The target is a bacterial ligand-binding SRPBCC domain-containing protein.

Target sequence: MIDLRVESRLAAAPDALWQHATSMAGVNFELMPLVRMTHPSDRARLPDAGELPDGVLFRSWLLAFGVLPFDRHALCLRRVGPGMRFDEDSTSWLQRRWIHHRRVEPVAGGARVIDELRIEPRLRIAAPLVRVLVAQLFDHRHRRLRQRFGALTG

Starting minibinder: GFARRMSRAEFRRHREELRRMVEIFRRSLGGDEEDEEMDEEMMDFFYGTFQFFGGDADALAAGSFLYFDSPEAMEEVRELFAAIARSA

The two are predicted to dock like this:
């Protein structure tokens, strides 16, 4: 079991950040150029809580450097809201469990984005590498957020 | 840029090799259950990686430890890709 937490404080309105975080264009902005997630055209945005299906929302190809498929991610959201948060609990070819909770919270001068991950790789011998790669990926995602929205300065 | 050397239809005609690769892959994912849609996705994945690396079995093997839990499985998959590449 891999546990990770990454947080950034950003100079952006919480609502603007939430609109970004709930769009696949926003997700892919954060992931590129390391990874791209495919999605059906009717899944460009995450659904509201009242429209959230039981089980898999859609299946996504994960593309290394935007081009090379390396995983098939069955995206499942357990909860969207209340507030600016979502709880993902997905599976994929590489991950037996991919639990990802994201929250956007107002702070003085902007917002903070918090990502919490609990990941169970299917292959135990790959777990140390998976931990490093996922940690680097989420550090990258937060660097992209700071590039787009600005880091809060004290 | 590298030219594409084998069409999807040509690749998919290697039915015995692909069946075996799918079986090995499914077993590594911890499933024994056949799933036609997932098998098709696995075959598309194999084709995409084969084309991306130009049929170079050693390059294809470089990341195989992410998918396979034994050196024997990794070597068998490498050999299956090499067999397909030799028939081109």
């Amino acid at each position: 079991m891999i546990d990770l937490r990454v947080e950034s404080r950003l100079a952006a309105a919480p609502d603007a950040l939430w609109q970004h975080a709930t769009s696949m264009a926003g997700v892919n902005f954060e992931l590129m150029p390391l990874v791209r997630m495919t999605h059906p055209s009717d899944r460009a945005r995450l659904p509201d809580a009242g429209e959230l299906p039981d089980g898999v929302l859609f299946r996504s190809w994960l593309l290394a450097f935007g081009v090379l498929p390396f995983d098939r991610h069955a995206l499942c959201l357990r909860r969207v809201g209340p507030g600016m948060r979502f709880d993902e609990d997905s599976t994929s070819w590489l991950q037996r469990r991919w639990i990802h909770h994201r929250r956007v919270e107002p702070v003085a001068g902007g917002a903070r984005v918090i990502d919490e991950l609990r990941i169970e790789p299917r292959l135990r011998i790959a777990a140390p590498l998976v931990r490093v790669l996922v940690a680097q990926l989420f550090d990258h995602r937060h660097r992209r957020l700071r590039q787009r929205f600005g880091a809060l300065t004290g | 840029g590298f030219a594409r050397r084998m069409s999807r239809a040509e690749f998919r005609r290697h039915r015995e090799e692909l069946r075996r690769m799918v079986e090995i892959f499914r077993r590594s994912l911890g499933g024994d259950e056949e799933d036609e849609e997932m098998d098709e996705e696995m075959m598309d994945f194999f084709y995409g990686t084969f084309q991306f690396f130009g049929g170079d079995a050693d390059a294809l093997a470089a990341g195989s430890f992410l998918y396979f839990d034994s050196p024997e499985a990794m070597e068998e998959v490498r050999e299956l890709f090499a067999a397909i590449a030799r028939s081109a």

Nothing here was measured experimentally; both the structures and the binding effects are computational predictions.

Judged against the starting design, Y67F in the binder's fourth helix is predicted to diminish binding. The swap keeps the aromatic ring and removes only its hydroxyl, a hydrogen-bonding group. Neither design can be placed reliably on the target, so the loss cannot be traced to a particular contact.

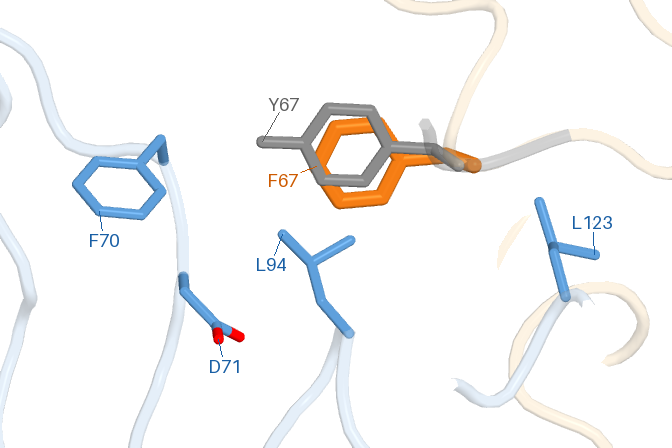
Y67F, with the old side chain in gray, the new one in orange, and target residues F70, D71, L94 and L123 in blue. Each close-up shows one of several predicted models, with close polar atoms joined by dashes; the text goes by what most predictions agree on, which may be fewer bonds.

The computed effect of F53Q, in helix 3, is negative, so the start remains the current lead. A hydrophobic ring gives way to a polar amide, which is costlier to bury. That could matter, but the binding pose is uncertain both before and after.

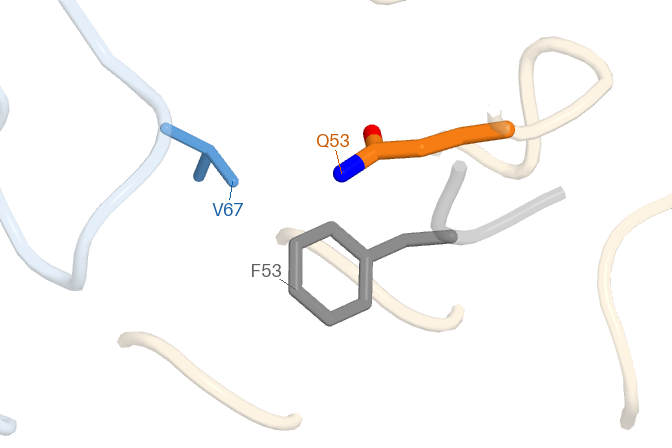
F53Q and target V67, with the old binder laid onto the new pose.

The L29F variant, set against the current lead, is a weaker predicted binder. This helix 2 position stays hydrophobic but trades a branched side chain for a larger, flat one. No dependable pose emerges to show how the ring fits.

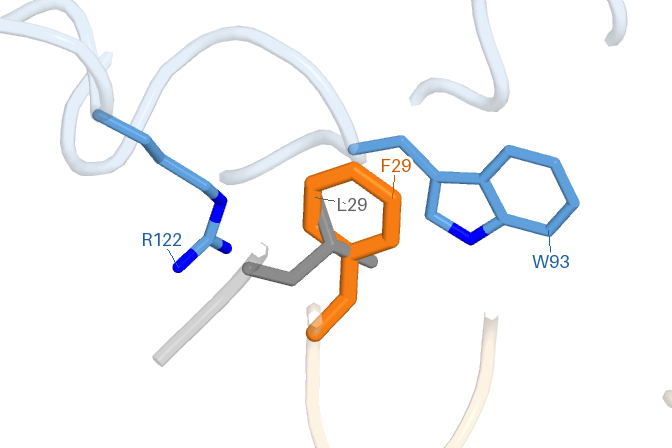
L29F with target W93 and R122.

Introducing F68V into the loop after helix 4 decreases the predicted affinity. Valine offers less nonpolar surface than phenylalanine, though with both poses uncertain, lost packing is only a guess.

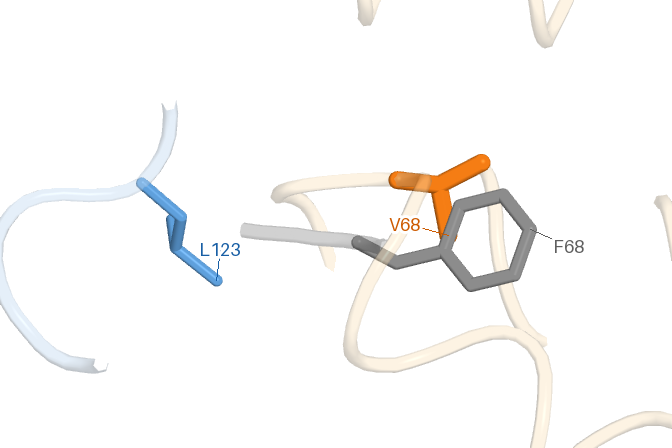
F68V with target L123.

Compared with the current lead, M38F in helix 3 gives poorer modelled binding. A flexible side chain becomes a rigid aromatic one, and the binder still has no well-defined position from which to read a cause.

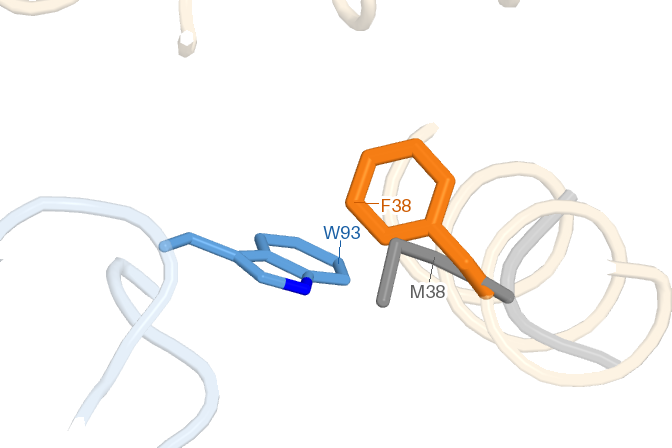
M38F with target W93.

The effect of L29W on predicted binding is negative. Again there are no trustworthy contacts to compare. Since both phenylalanine and tryptophan do worse than leucine, this spot on helix 2 may be poorly suited to aromatic bulk.

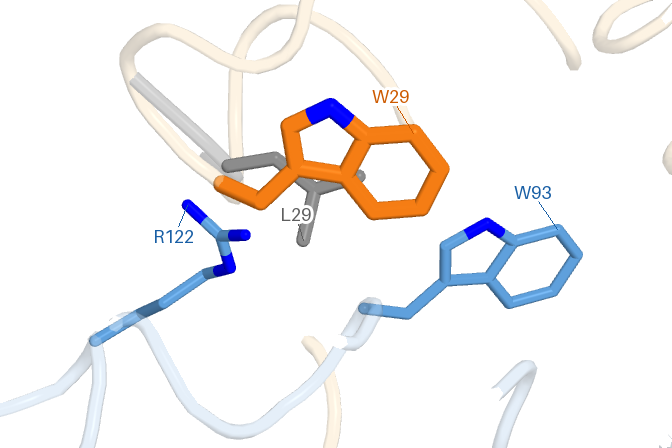
L29W with target W93 and R122.

The F45E variant is expected to bind more weakly than the current lead. It puts a negative charge in place of a ring on helix 3. That could cost hydrophobic packing within the binder or against the target, and the uncertain poses cannot tell these apart.

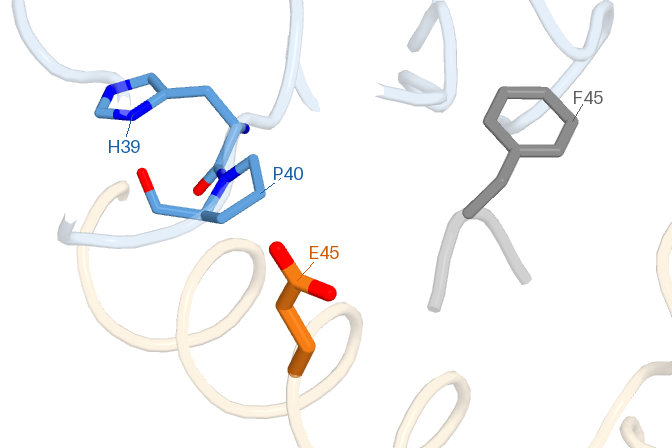
F45E and target H39 and P40, with the old binder superimposed on the new pose.

Putting L66G into helix 4 lowers the computed affinity. Glycine removes the side chain and tends to destabilize helices. Either might contribute, but neither design docks convincingly.

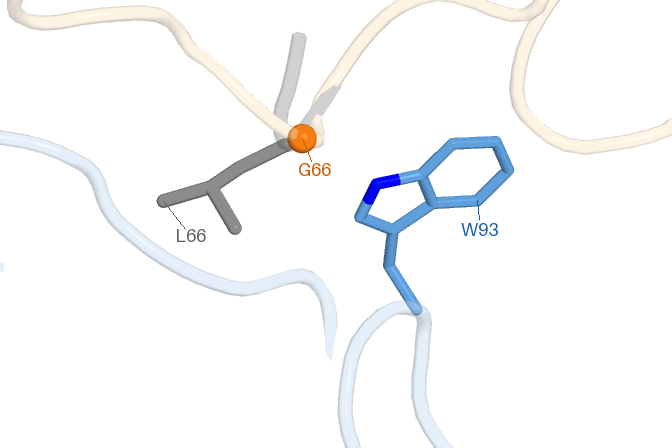
L66G and target W93, with the old binder aligned to the new pose.

Judged against the current lead, M42E in helix 3 diminishes predicted binding. Glutamate is close to methionine in length but strongly prefers water, so the position may need nonpolar character. There is no reliable pose to confirm this.

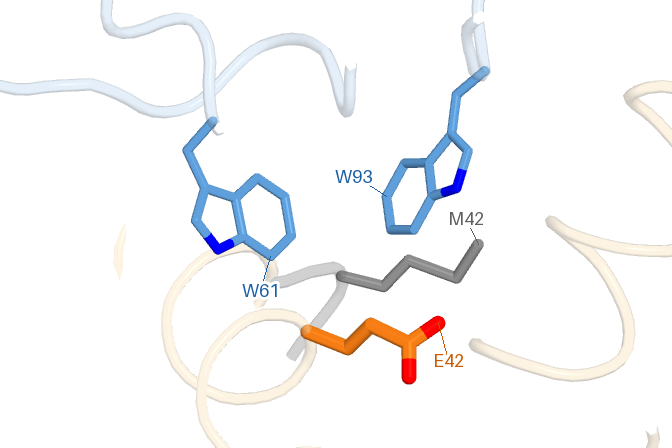
M42E and target W61 and W93, with the old binder laid onto the new pose.

The modelled effect of F52D, also in helix 3, is negative. Aspartate is short, charged and a poor helix former, so several properties change at once. The interface remains too uncertain to say which matters.

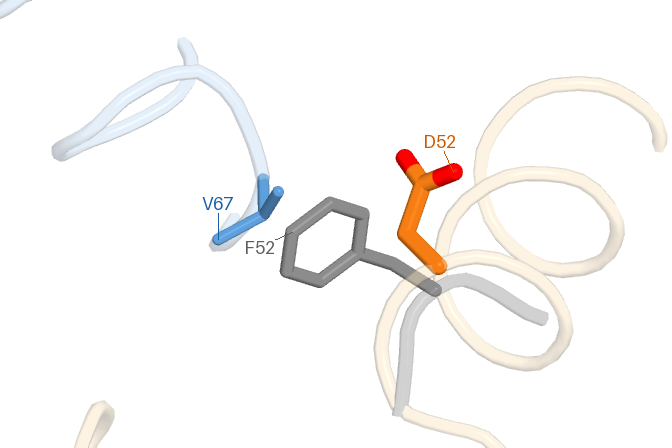
F52D and target V67, with the old binder overlaid on the new pose.

The F68R variant comes out as a weaker predicted binder than the current lead. Arginine keeps a large side chain in this loop but adds a positive charge. No credible contacts explain the result, although together with F68V it suggests a preference for the ring.

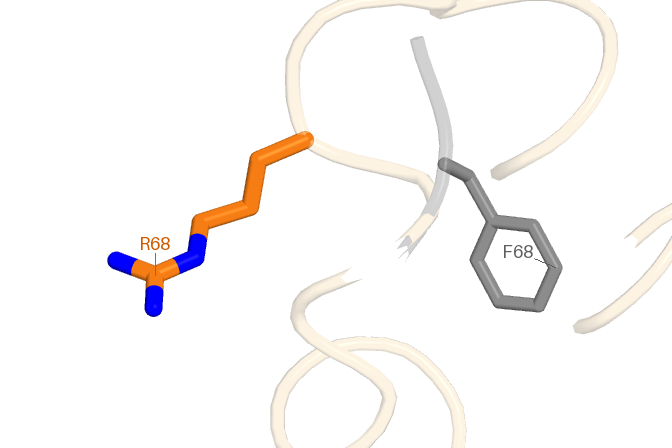
F68R, with the old binder laid onto the new pose and no target residue close enough to draw.

Introducing E41W into helix 3 reduces the expected affinity. The swap removes a carboxylate and adds a bulky indole, and without a settled pose those effects cannot be separated. The starting design is still the current lead.

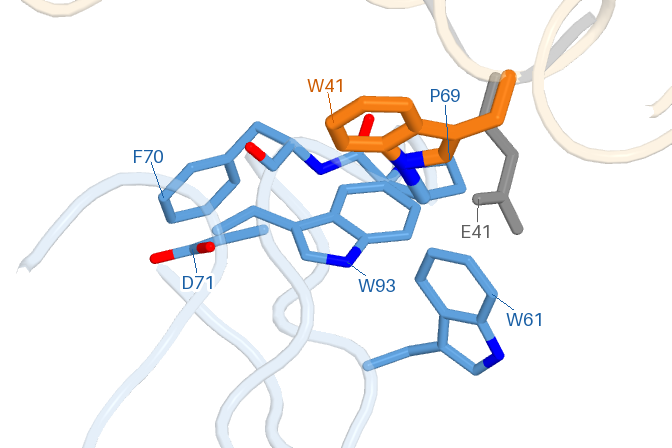
E41W and target W61, P69, F70, D71 and W93, with the old binder aligned to the new pose.

Against that lead, G63F in helix 4 greatly improves predicted binding. The binder now takes a well-defined pose, with F63 resting against the target's strand residues L68 and F70. Glycine has no side chain to offer these hydrophobic groups, so the ring probably supplies a missing anchor, and it may also steady the helix. This variant becomes the current lead.

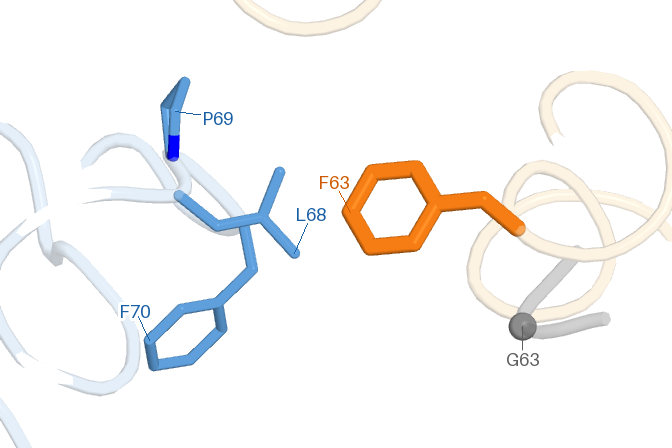
G63F with target L68, P69 and F70.

The computed effect of E41K on the new lead is strongly negative. From helix 3, binder E41 forms salt bridges with target R59 and R72 and lies against target W61 and R72. With lysine there, the defined pose is lost. The likely reason is that a positive charge now faces two arginines, turning attraction into repulsion. A need for the carboxylate would also fit the earlier E41W result, and glutamate stays.

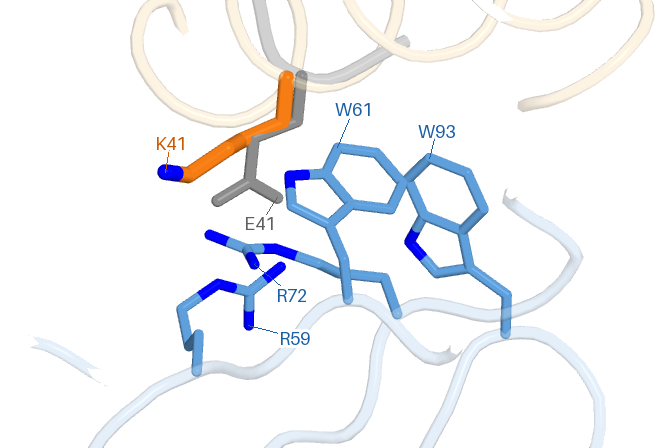
E41K and target R59, W61, R72 and W93, with the variant laid onto the earlier design's pose.

The G48A variant, set against the current lead, is a stronger predicted binder. Glycine at this helix 3 position makes no consistent contact with the target, whereas alanine's methyl group meets target P69. It plausibly fills a small gap beside the proline ring while also favoring the helix. G48A is carried forward with G63F.

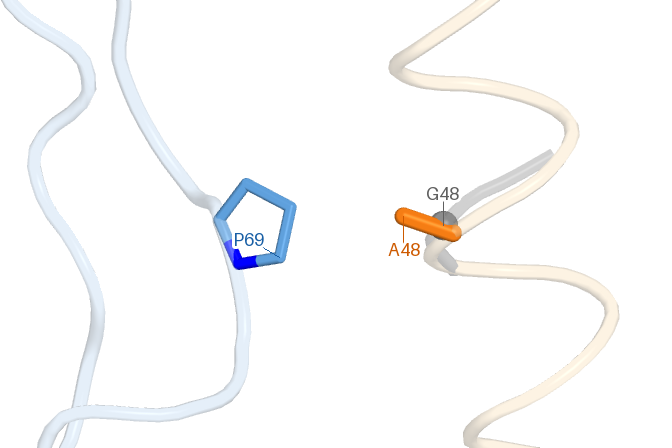
G48A with target P69.

Introducing F68E into the binder sharply decreases its predicted affinity. In the current lead, this loop phenylalanine only grazes target L123, yet with glutamate the binder can no longer be placed reliably. So light a contact hardly explains so large a loss. Valine and arginine also did worse in the starting design, so the ring may support the binder's own structure near the interface. F68 is kept.

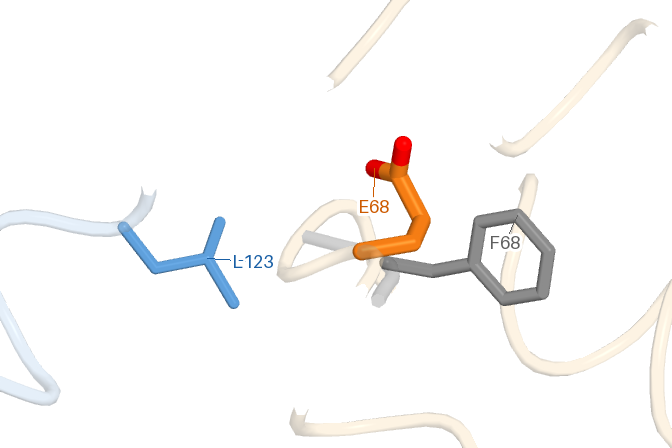
F68E with target L123.

Judged against the current lead, G31F in the loop after helix 2 improves modelled binding. The glycine has no persistent partner on the target, while the new ring sits against the target's loop residues W93 and R122. Both indole and arginine side chains offer surfaces that suit an aromatic neighbor. Contacts also appear elsewhere: binder L29 with target L123, binder E41 with target W93, and binder F45 with target F70. The swap may therefore seat the whole binder more closely, and it joins the current lead.

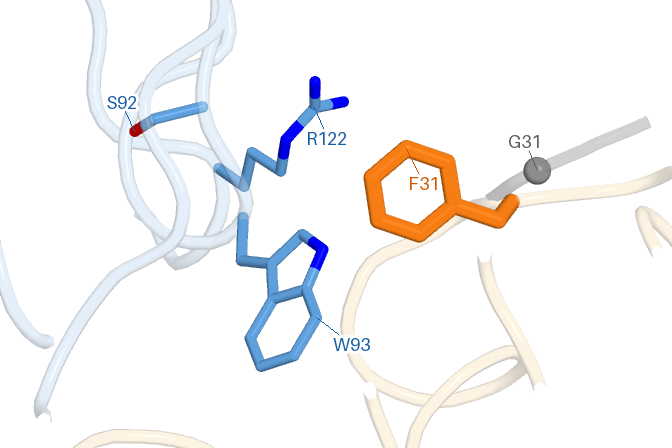
G31F with target S92, W93 and R122.

The predicted effect of L66I, in helix 4, is about neutral. Leucine brushes target L94 and L123, whereas isoleucine packs against L94 alone. The two isomers seem to trade light contacts for a firmer one with little net change, so the current lead keeps leucine.

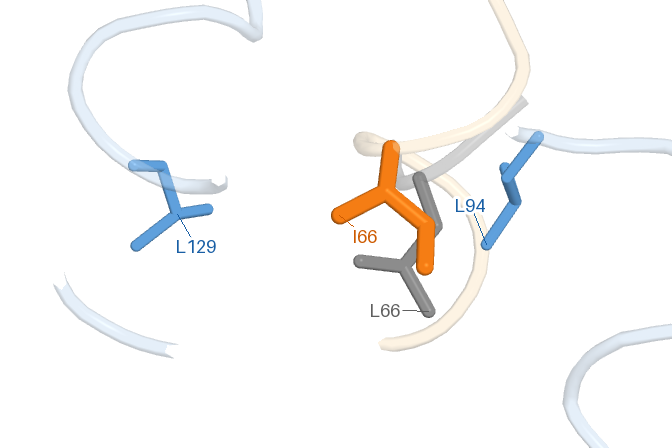
L66I with target L94 and L129.

The best design overall carries G31F, G48A and G63F. It is predicted to bind far better than the start, with a confidently modelled interface.

Final sequence: GFARRMSRAEFRRHREELRRMVEIFRRSLGFDEEDEEMDEEMMDFFYATFQFFGGDADALAAFSFLYFDSPEAMEEVRELFAAIARSA

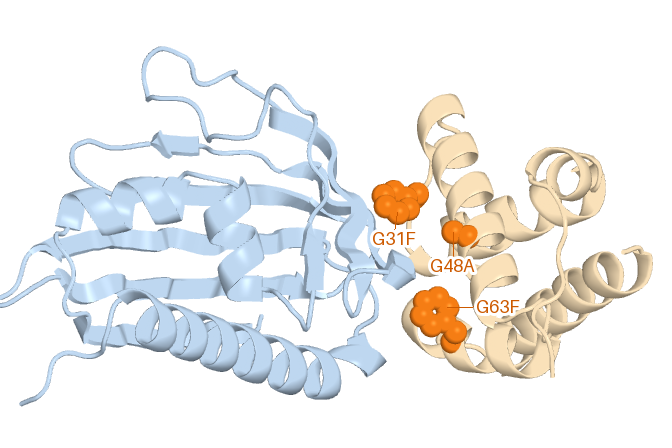
The final complex, with the target in pale blue, the binder in pale orange, and the side chains that differ from the start as orange spheres.

For this target, the predictions favor a mostly hydrophobic binding face with a well-placed acid. Along the target's strands, binder F52, F53 and F63 gather around L68, and F63 also reaches target F70. A small methyl group at binder A48 is enough to engage target P69, while binder F45 spans target W61, P69, F70 and W93. Among the target's loops, W93 is the hub, also contacted by binder F25, L29, F31, E41 and M42. Binder F31 extends that patch to target R122, and binder L29 extends it to target L123.

The favored polar features are glutamate at binder position 41, paired with target R59 and R72, and tyrosine at binder position 67. The tyrosine hydrogen-bonds to the backbone of target F70 and leans on target L94, and that bond may be why phenylalanine is a poorer substitute.

The predictions thus favor phenylalanine over glycine at binder positions 31 and 63, alanine over glycine at 48, leucine or isoleucine at 66, and keeping F68 despite its minimal contact. They argue most strongly against a positive charge at 41 or a negative one at 68. More tentatively, since those variants lack reliable poses, they disfavor polar or charged replacements at 42, 45, 52 and 53, glycine at 66, and aromatic bulk at 29, 38 or 41.